Engineer: The target is large ribosomal subunit protein uL23 from Rickettsia rickettsii: MSAYKYYDLIRKPIITEKTTTLSEQNKYAFYVDKFAEKLTLKKAIEEIFKVKVKKVNILNVKGKKKRFKGIIGTQINRKKAIVTLEKDHNIDFAGGIK

The starting antibody Fv is: VH: QVQLQESGPGLVKPSETLSLTCTVSGFSVSDDIWHWVRQAPGKGLEWLGVIYSDGETDYNTPFTSRLTISVDTSKNQFSLKLSSVTAADTAVYYCARRDDGYFDHWGQGTLVTVSS VL: EIVLTQSPDFQSVTPKEKVTITCRASQSVYKILHWYQQKPDQSPKLLIKHVSELLSGIPSRFSGSGSGTDFTLTINSLEAEDAATYYCQQGLFDLATFGQGTKLEIK

Folding the sequences together gives this model.
Amino acid sequence: MSAYKYYDLIRKPIITEKTTTLSEQNKYAFYVDKFAEKLTLKKAIEEIFKVKVKKVNILNVKGKKKRFKGIIGTQINRKKAIVTLEKDHNIDFAGGIK
Amino acid sequence: QVQLQESGPGLVKPSETLSLTCTVSGFSVSDDIWHWVRQAPGKGLEWLGVIYSDGETDYNTPFTSRLTISVDTSKNQFSLKLSSVTAADTAVYYCARRDDGYFDHWGQGTLVTVSS
Amino acid sequence: EIVLTQSPDFQSVTPKEKVTITCRASQSVYKILHWYQQKPDQSPKLLIKHVSELLSGIPSRFSGSGSGTDFTLTINSLEAEDAATYYCQQGLFDLATFGQGTKLEIK
């Protein structure tokens, strides 16, 4: 049993028309924890989905600026990961990616 | 050690806003992932939403227009506001800590009745 | 969105019998499936995480199995104190969905 919190590193899959196209290239997109790193994300994906990861690309998506009771603050910064799996591995999300 | 306690009014009128606070003891609210879950009388558990340590929130789809979850780090609390309530919102409301994908700590729950 | 369907909804059981509760997910949740016990007027209590990992302090008569869409909670020799409602919960990503619950009563 792993003591590391892998299931908190992967927040949710990004399922859109664009990311559905990525699955044809064996690539999968996720929103991830703000402090996630490539190596820990690779381990988390491999442990959670029982697959082998070829590489992980991390993208920082600028957060929306929101007025918070008259003060401008950053609502959230999102971190995205594009995970490429090794050949013959795949991930089947909730009902499949159409 | 880690304790969660819900507080707030037990009675709310229809169309008003239900407001609850969860006080966290033995742990910093800014370091973990916090959830709200409810249970209507005689019914099962229903997940409402989450707030992460970075302030990002995600809400169960039926509640996205009515639910707000927030954190007050100075009081070590996180809160729920559910607007435009009806009798269907009558439930026991739990706050919970998420650890590695599951809820390992729960508050004792507080009953909120929506009644005119 | 993932729906968890438990079976049965209710079961009247005799002490020392084996009890099996099932949880079926509408889509694969891999092994991100957890079991809770809830007694009347109490908060849920985590029993089993990640399908089969028994929490410290939980009696060994509880066990879990399954993967993907079909999961089972087993109580191998029911004790009187096991009368409760049991819930499965999926934790795939940040979403949490609970099954409708299975109530066990002693008869």

Analyst: Every structure and binding outcome here is a prediction from a modeled interface, not a measurement.

Engineer: Numbering runs sequentially along each chain, with H: and L: marking the antibody's heavy and light chains and target residues unprefixed. The first trial changes L:Asp94 to Ser. The aspartate rests against Arg11, and their backbones hydrogen-bond. What happens?

Analyst: It ranks higher and becomes the incumbent, the design to beat. Serine keeps those contacts and adds a hydrogen bond to Arg11's backbone. Either that bond or shedding the charge could be responsible.

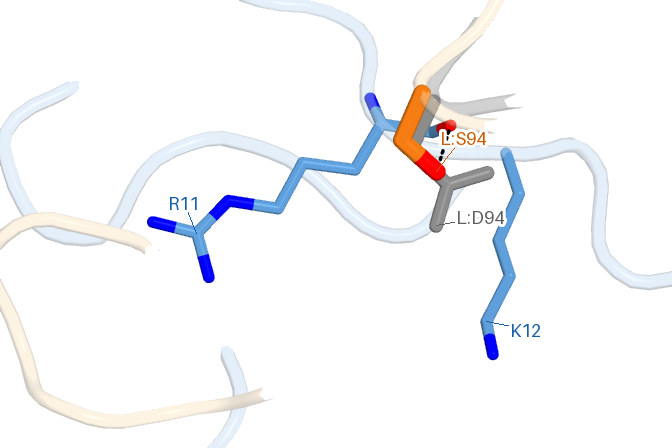
L:Asp94 to Ser beside Arg11 and Lys12, with the old side chain gray, the new one orange and target residues blue. These views use one predicted model apiece and draw its polar contacts as dashes; a bond that most other predictions lack is treated as absent in the text.

Engineer: Next come H:Ile33 to Lys, H:Asp54 to Gln and L:Phe93 to Tyr. The isoleucine touches Asp8, and the aspartate salt-bridges Arg11 and touches Lys34. The phenylalanine nestles among Ile10, Arg11, Lys12, Pro13, Phe30, Phe49 and the target's own Phe93.

Analyst: The ranking barely moves, so the incumbent stays. In a shifted pose, lysine salt-bridges Asp8, but glutamine loses the Arg11 bridge and tyrosine loses Phe30 and Phe93. Gains and losses may cancel.

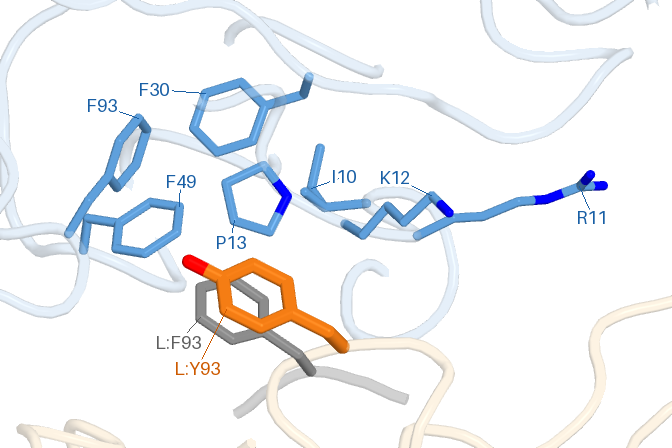
L:Phe93 to Tyr among Pro13, Phe30, Phe49 and Phe93.

Engineer: What about H:Gly55 to Leu, H:Glu56 to Asp and H:Asp100 to Asn? The glycine grazes Ile76, while the glutamate bridges Arg11 and touches Ile76 and Arg78. The aspartate lies against Lys5 and Tyr7 and bonds to the Tyr6 and Tyr7 backbones, close to negatively charged Asp8.

Analyst: This is a predicted gain, and all three carry forward. H:Asp56 bridges both Arg11 and Arg78, H:Asn100 adds a bond to Tyr4's backbone, and leucine makes no stable contact. Better charge pairing and less repulsion from Asp8 may help, though no substitution is isolated.

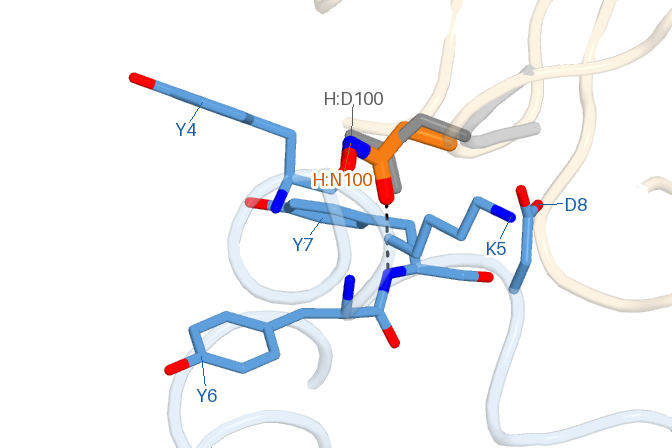
H:Asp100 to Asn alongside the stretch from Tyr4 to Asp8.

Engineer: How does H:Asp54 to Ser fare alone, given the aspartate's Arg11 bridge and Lys34 contact?

Analyst: It ranks about level and is not adopted. Serine hydrogen-bonds to Arg11 and touches Lys34 and Phe35, perhaps offsetting salt bridges lost here and elsewhere.

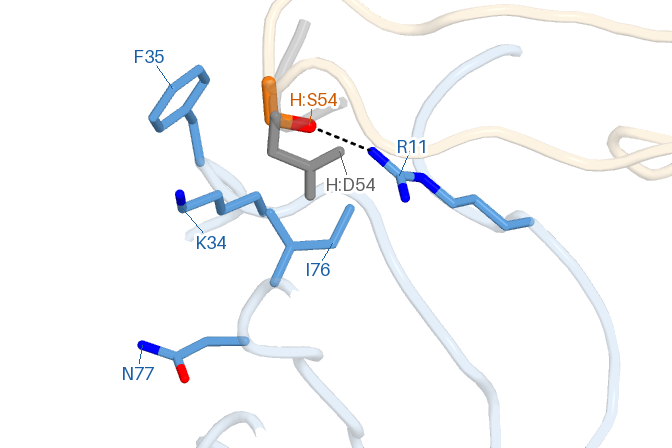
H:Asp54 to Ser near Arg11, Lys34 and Phe35.

Engineer: Now H:Tyr52 to Phe, H:Asp99 to Tyr and L:Lys31 to Arg. H:Tyr52 leans on Arg11, H:Asp99 sits near Asp8's like charge, and L:Lys31 has no regular partner.

Analyst: The set is computed to be slightly favorable and becomes the incumbent. Phenylalanine keeps the Arg11 contact, the new tyrosine meets Lys5, and arginine skims Lys50. Relief of repulsion is conceivable, but the small gain cannot be assigned to one substitution.

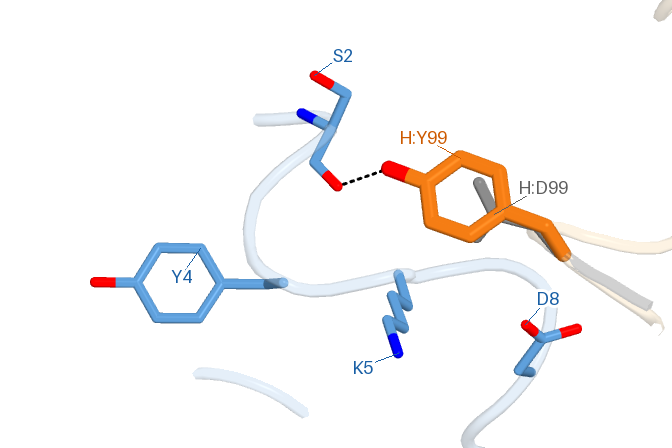
H:Asp99 to Tyr with Ser2, Tyr4, Lys5 and Asp8.

Engineer: And H:Asn100 to Asp, L:Ile32 to Val and L:Val51 to Ala? The asparagine bonds to the Tyr6 and Tyr7 backbones, the isoleucine touches Tyr7, and L:Val51 has no lasting contact.

Analyst: Predicted binding is essentially unchanged, and none is kept. Those contacts survive, and aspartate adds a bond to Ser2. This suggests the backbone bonds at H:100 matter more than its charge.

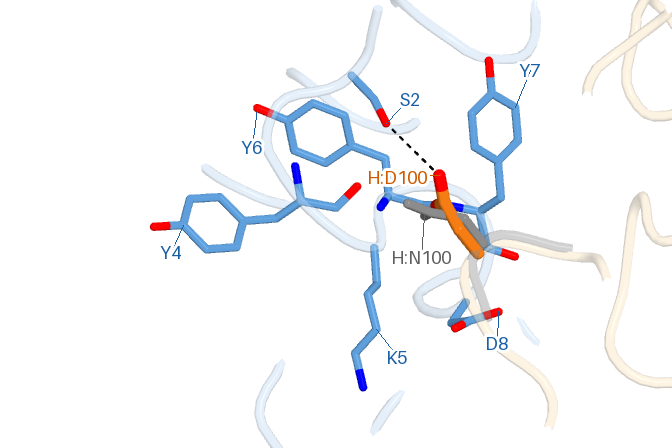
H:Asn100 to Asp beside Ser2, Tyr6, Tyr7 and Asp8.

Engineer: Consider H:Asp54 to Gln, L:Tyr30 to Phe and L:Ser94 to Trp. The aspartate and serine both engage Arg11, while the tyrosine rests on Phe49 and bonds to Asp92's backbone.

Analyst: That is a poorer predicted binder, so it is dropped. Phenylalanine keeps Phe49 but lacks the hydroxyl for Asp92. Glutamine gives up the Arg11 bridge, and tryptophan reaches Lys12 but loses serine's side-chain bond. Bridges to Lys12 and Arg78 also disappear, so accumulated polar losses probably explain it.

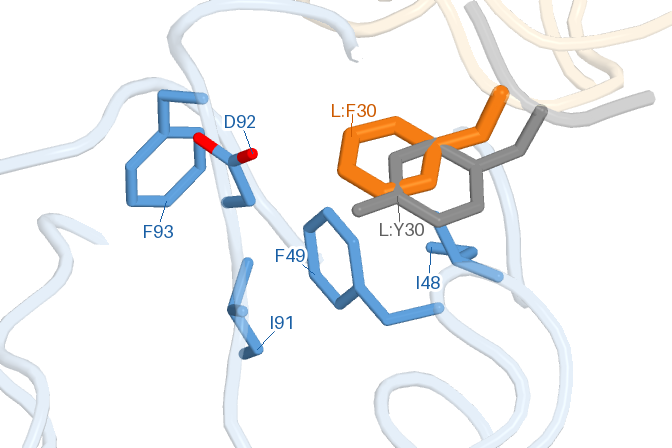
L:Tyr30 to Phe near Phe49 and Asp92.

Engineer: What follows from H:Tyr99 to His, L:His50 to Leu and L:Ser94 to Gln? The old residues contact Lys5, Tyr7 and Arg11, respectively.

Analyst: Neither a predicted gain nor a loss, so the incumbent holds. Each replacement keeps its partner. Some hydrogen bonds go, and H:Asp58 swaps its Lys12 bridge for one with Lys98, but the preserved packing may suffice.

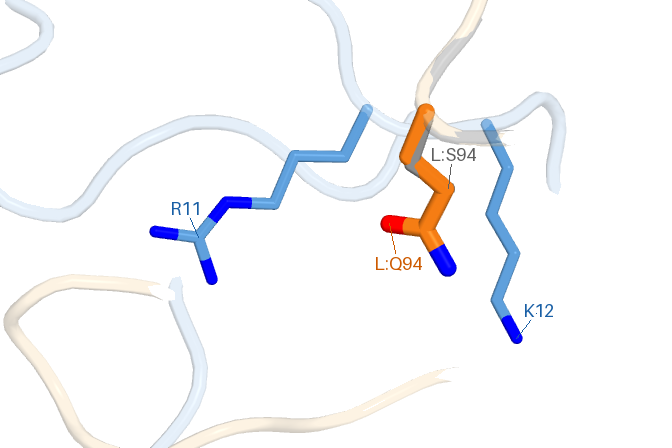
L:Ser94 to Gln beside Arg11 and Lys12.

Engineer: Then H:Asp54 to Ser, H:Asp56 to Glu and L:Phe93 to Asn. Both aspartates bridge Arg11, H:Asp56 also bridges Arg78, and the phenylalanine occupies the patch around Pro13 and Phe49.

Analyst: The predicted loss is large, and the set is discarded. Asparagine retains only Lys12, serine hydrogen-bonds to Arg11, and glutamate misses Arg78. Since H:Ser54 is tolerated alone, the likeliest cause is a small polar residue leaving that hydrophobic patch uncovered.

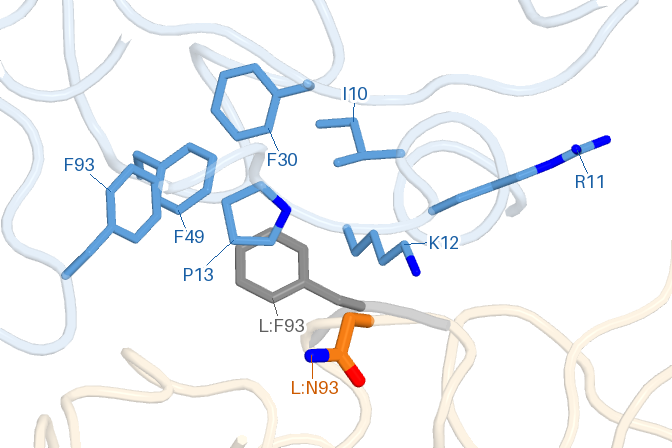
L:Phe93 to Asn among Lys12, Pro13, Phe30 and Phe49.

Engineer: How about H:Asp32 to Glu, L:Tyr30 to Leu and L:Phe93 to Glu? The aspartate bridges Lys5, the tyrosine contacts Phe49 and Asp92, and the phenylalanine covers that same patch.

Analyst: It ranks far lower and is set aside. No reliable pose emerges, so the new contacts are unknown. Burying a charge among nonpolar residues is generally costly, making L:Glu93 a reasonable suspect.

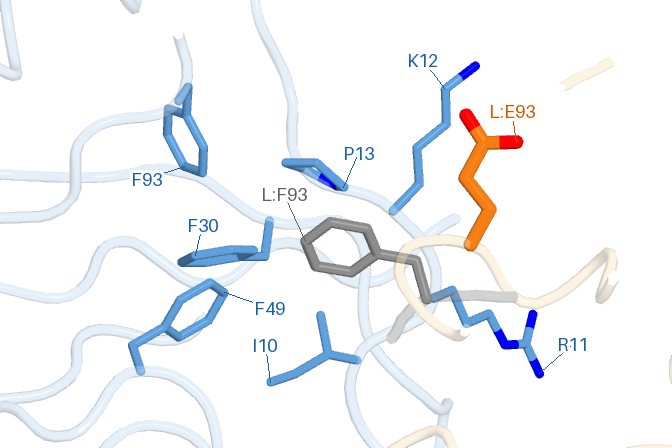
L:Phe93 to Glu with Ile10, Pro13, Phe30 and Phe49.

Engineer: Another trial combines H:Asp31 to Glu, L:Tyr30 to Ile and L:Phe93 to Ile. The aspartate only brushes Lys5, while both aromatics lie against Phe49 and their other partners.

Analyst: This is predicted to diminish binding sharply, leaving the incumbent in place. Glutamate still brushes Lys5, L:Ile30 keeps Phe49 without the Asp92 bond, and L:Ile93 scarcely reaches Arg11, Lys12 and Pro13. Hydrophobicity alone seems insufficient, and the ring's size and shape probably matter.

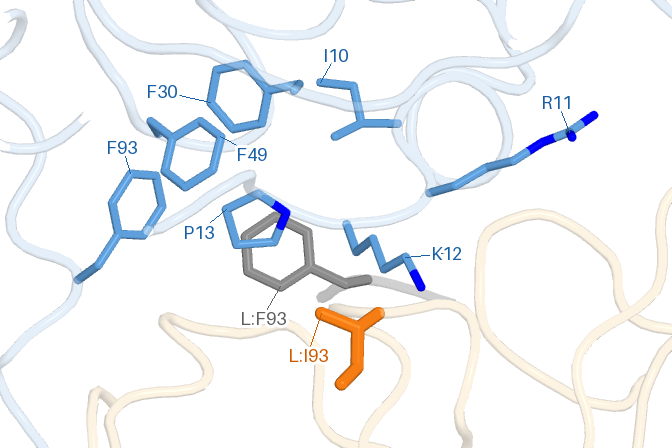
L:Phe93 to Ile near Arg11, Lys12, Pro13 and Phe49.

Engineer: Next are H:Asp31 to Ser, H:Asp56 to Glu, L:Ile32 to Val and L:Ser52 to Thr. In order, the originals graze Lys5, bridge Arg11 and Arg78, touch Tyr7, and lack a steady partner.

Analyst: The design ranks alongside the incumbent, which remains. The replacements keep much the same contacts, including both arginine bridges, so either acid appears workable at H:56.

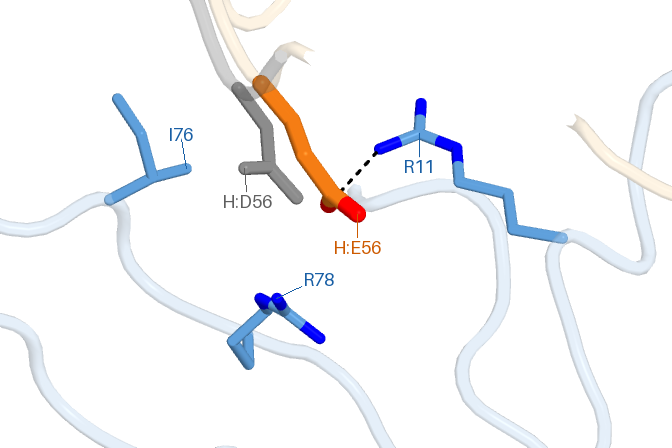
H:Asp56 to Glu with Arg11, Ile76 and Arg78.

Engineer: What does L:Leu55 to Val do? The leucine has no persistent target contact.

Analyst: It makes no appreciable predicted difference and is not retained. Valine also stays off the target, which probably explains this, although L:Arg31 gains a bridge to Glu47 while nearing Lys50's like charge.

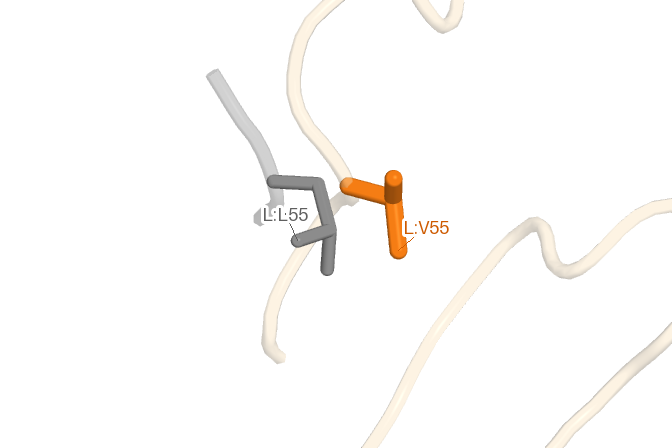
L:Leu55 to Val, with no target residue close enough to draw.

Engineer: Take H:Ser53 to Tyr, H:Asp56 to Ser and H:Tyr99 to Asp. The serine's backbone bonds to Lys34, the aspartate bridges Arg11 and Arg78, and the tyrosine touches Lys5.

Analyst: Together they are computed to be slightly unfavorable and go no further. H:Tyr53 meets Met1, Asp33 and Phe35, but H:Ser56 offers only a hydrogen bond to Arg11, and H:Asp99 sits near Asp8. The lost salt bridges may outweigh the added packing.

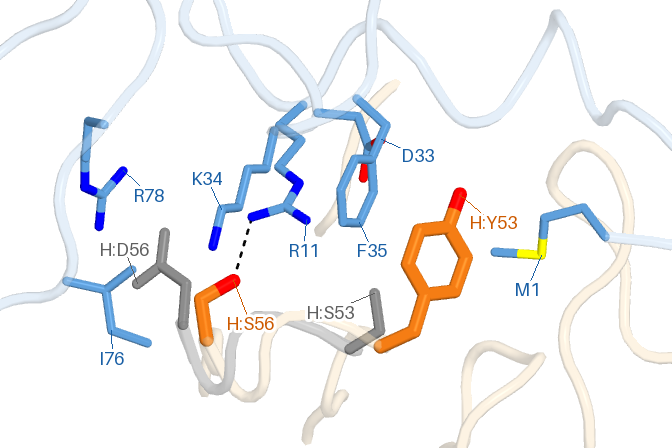
H:Asp56 to Ser and H:Ser53 to Tyr near Arg11, Asp33, Phe35 and Arg78.

Engineer: And H:Asp31 to Ser, L:Ile32 to Val, L:Val51 to Ala and L:Leu95 to Gln? The first skims Lys5, the second touches Tyr7, and the others have no stable partner.

Analyst: This is a slightly better predicted binder, and all four enter the incumbent. The contacts stay essentially the same and do not explain the gain.

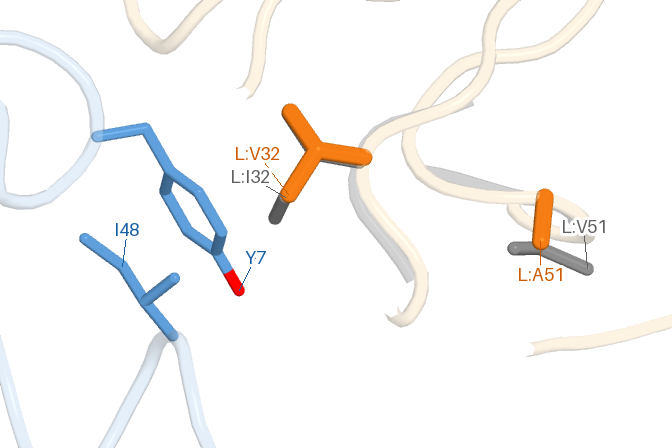
L:Ile32 to Val and L:Val51 to Ala, with Tyr7 and Ile48.

Engineer: Now H:Leu55 to Gly, H:Tyr99 to Glu and L:Val32 to Phe. Here the leucine grazes Ile76, the tyrosine touches Lys5 and bonds to Ser2's backbone, and the valine meets Tyr7.

Analyst: The combination ranks lower and is rejected. Glycine still grazes Ile76, glutamate hardly reaches Lys5 and Asp8, and phenylalanine adds Ile48. However, H:Arg98 and H:Asn100 lose bonds to the Tyr7 and Tyr6 backbones, respectively, and L:Phe93 loses Phe30. The bulkier ring may unsettle its surroundings, though its effect is not isolated.

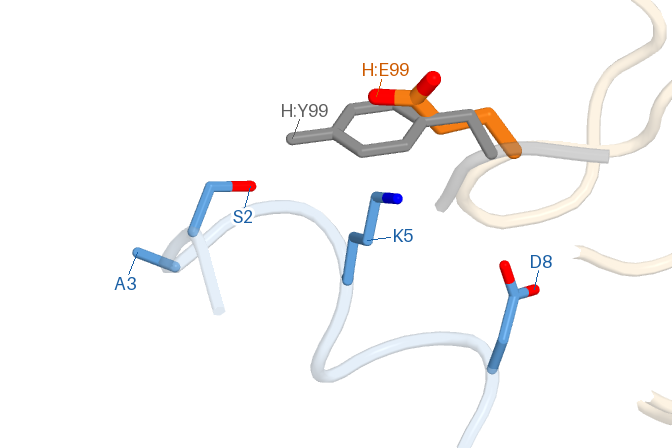
H:Tyr99 to Glu beside Ser2, Ala3, Lys5 and Asp8.

Engineer: What of H:Asp32 to Asn, L:Arg31 to Lys and L:Gln95 to Leu? Only the aspartate has a steady contact, its Lys5 bridge.

Analyst: Predicted binding stays about level, and the incumbent stands. None of the replacements holds the target, while H:Asn100 gains contact with Tyr4 and a bond to Lys5's backbone. The Lys5 bridge looks dispensable.

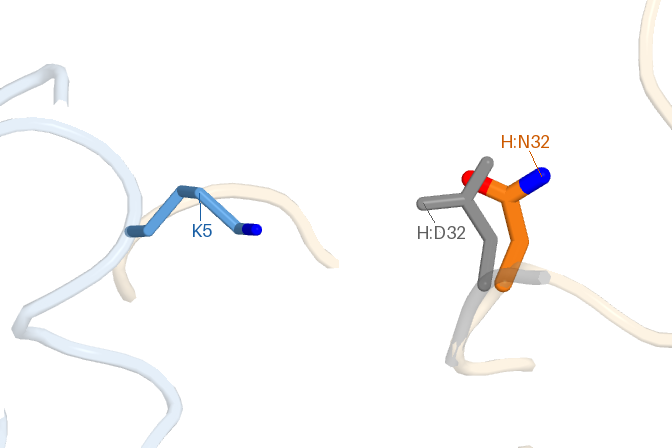
H:Asp32 to Asn near Lys5.

Engineer: How does H:Tyr99 to Asp do alone, replacing the ring that contacts Ser2 and Lys5?

Analyst: It ranks about the same, so tyrosine stays. Aspartate bridges Lys5 but lies near Asp8, and attraction may balance repulsion. That cautions against crediting this tyrosine alone for the earlier gain.

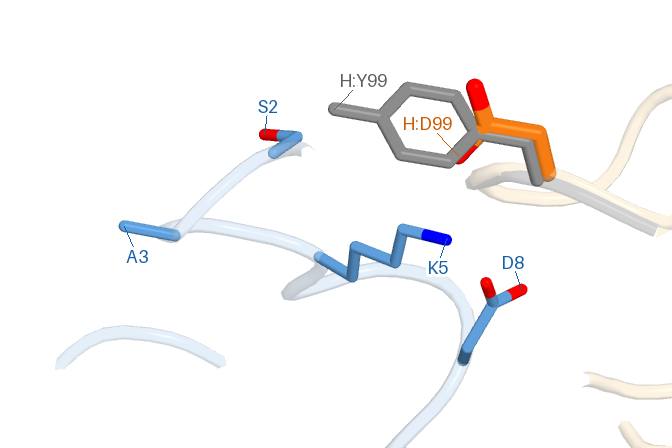
H:Tyr99 to Asp with Ser2, Lys5 and Asp8.

Engineer: And L:Ser94 to Gln by itself? Serine bonds to Arg11's backbone through both its own backbone and its side chain.

Analyst: The substitution is computed to be neutral and is not kept. Glutamine preserves the backbone pairing and touches Lys12, but loses the side-chain bond. Serine's earlier advantage may therefore owe more to removing aspartate than to that bond.

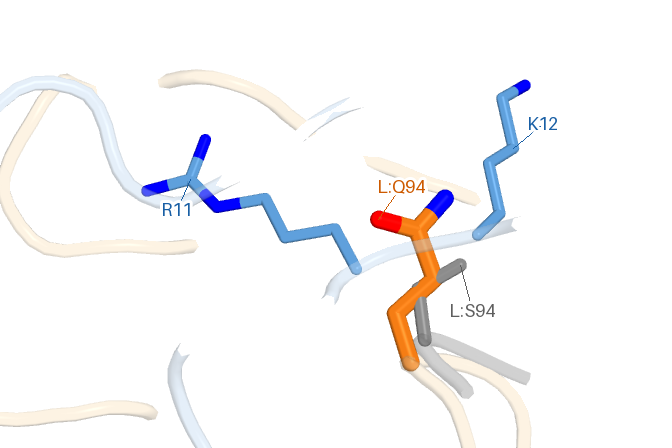
L:Ser94 to Gln next to Arg11 and Lys12.

Engineer: Which design is best overall?

Analyst: The incumbent, which ranks far higher than the start and has a confidently predicted interface. It carries H:Ser31, H:Phe52, H:Leu55, H:Asp56, H:Tyr99, H:Asn100, L:Arg31, L:Val32, L:Ala51, L:Ser94 and L:Gln95. Its sequence is: VH: QVQLQESGPGLVKPSETLSLTCTVSGFSVSSDIWHWVRQAPGKGLEWLGVIFSDLDTDYNTPFTSRLTISVDTSKNQFSLKLSSVTAADTAVYYCARRYNGYFDHWGQGTLVTVSS VL: EIVLTQSPDFQSVTPKEKVTITCRASQSVYRVLHWYQQKPDQSPKLLIKHASELLSGIPSRFSGSGSGTDFTLTINSLEAEDAATYYCQQGLFSQATFGQGTKLEIK

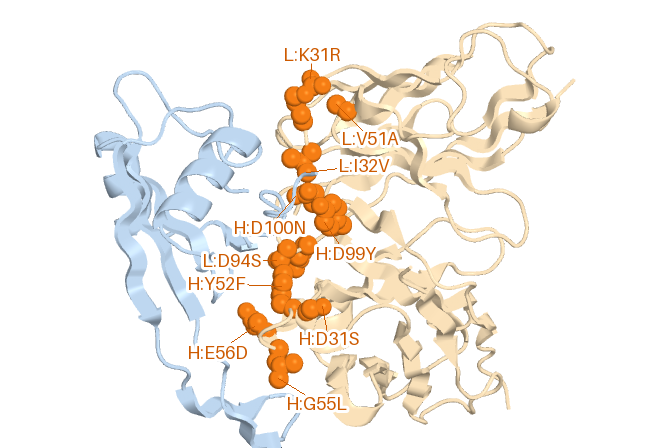
The final complex, with the target pale blue, the binder pale orange and side chains that differ from the start as orange spheres.

Engineer: What does this target want from a binder?

Analyst: The predictions favor phenylalanine at L:93, covering the hydrophobic patch around Pro13, Phe30 and Phe49. Every large loss includes a nonaromatic residue there, always alongside other substitutions, while tyrosine appears tolerated. Nearby, they favor keeping L:Tyr30 against Phe49 and Asp92, and a neutral polar residue, serine or glutamine, at L:94.

On the heavy chain, they favor an acid at H:56 facing Arg11 and Arg78, supported by aspartate or serine at H:54. The loop from H:Arg98 to H:Gly101 holds Tyr6 through Asp8, with asparagine or aspartate at H:100 bonding to the target's backbone. H:99 is more permissive.

Above all, the predictions argue against losing the ring at L:93. More tentatively, they disfavor bulky aromatics at L:32 or L:94 and stripping several polar contacts around Arg11 at once.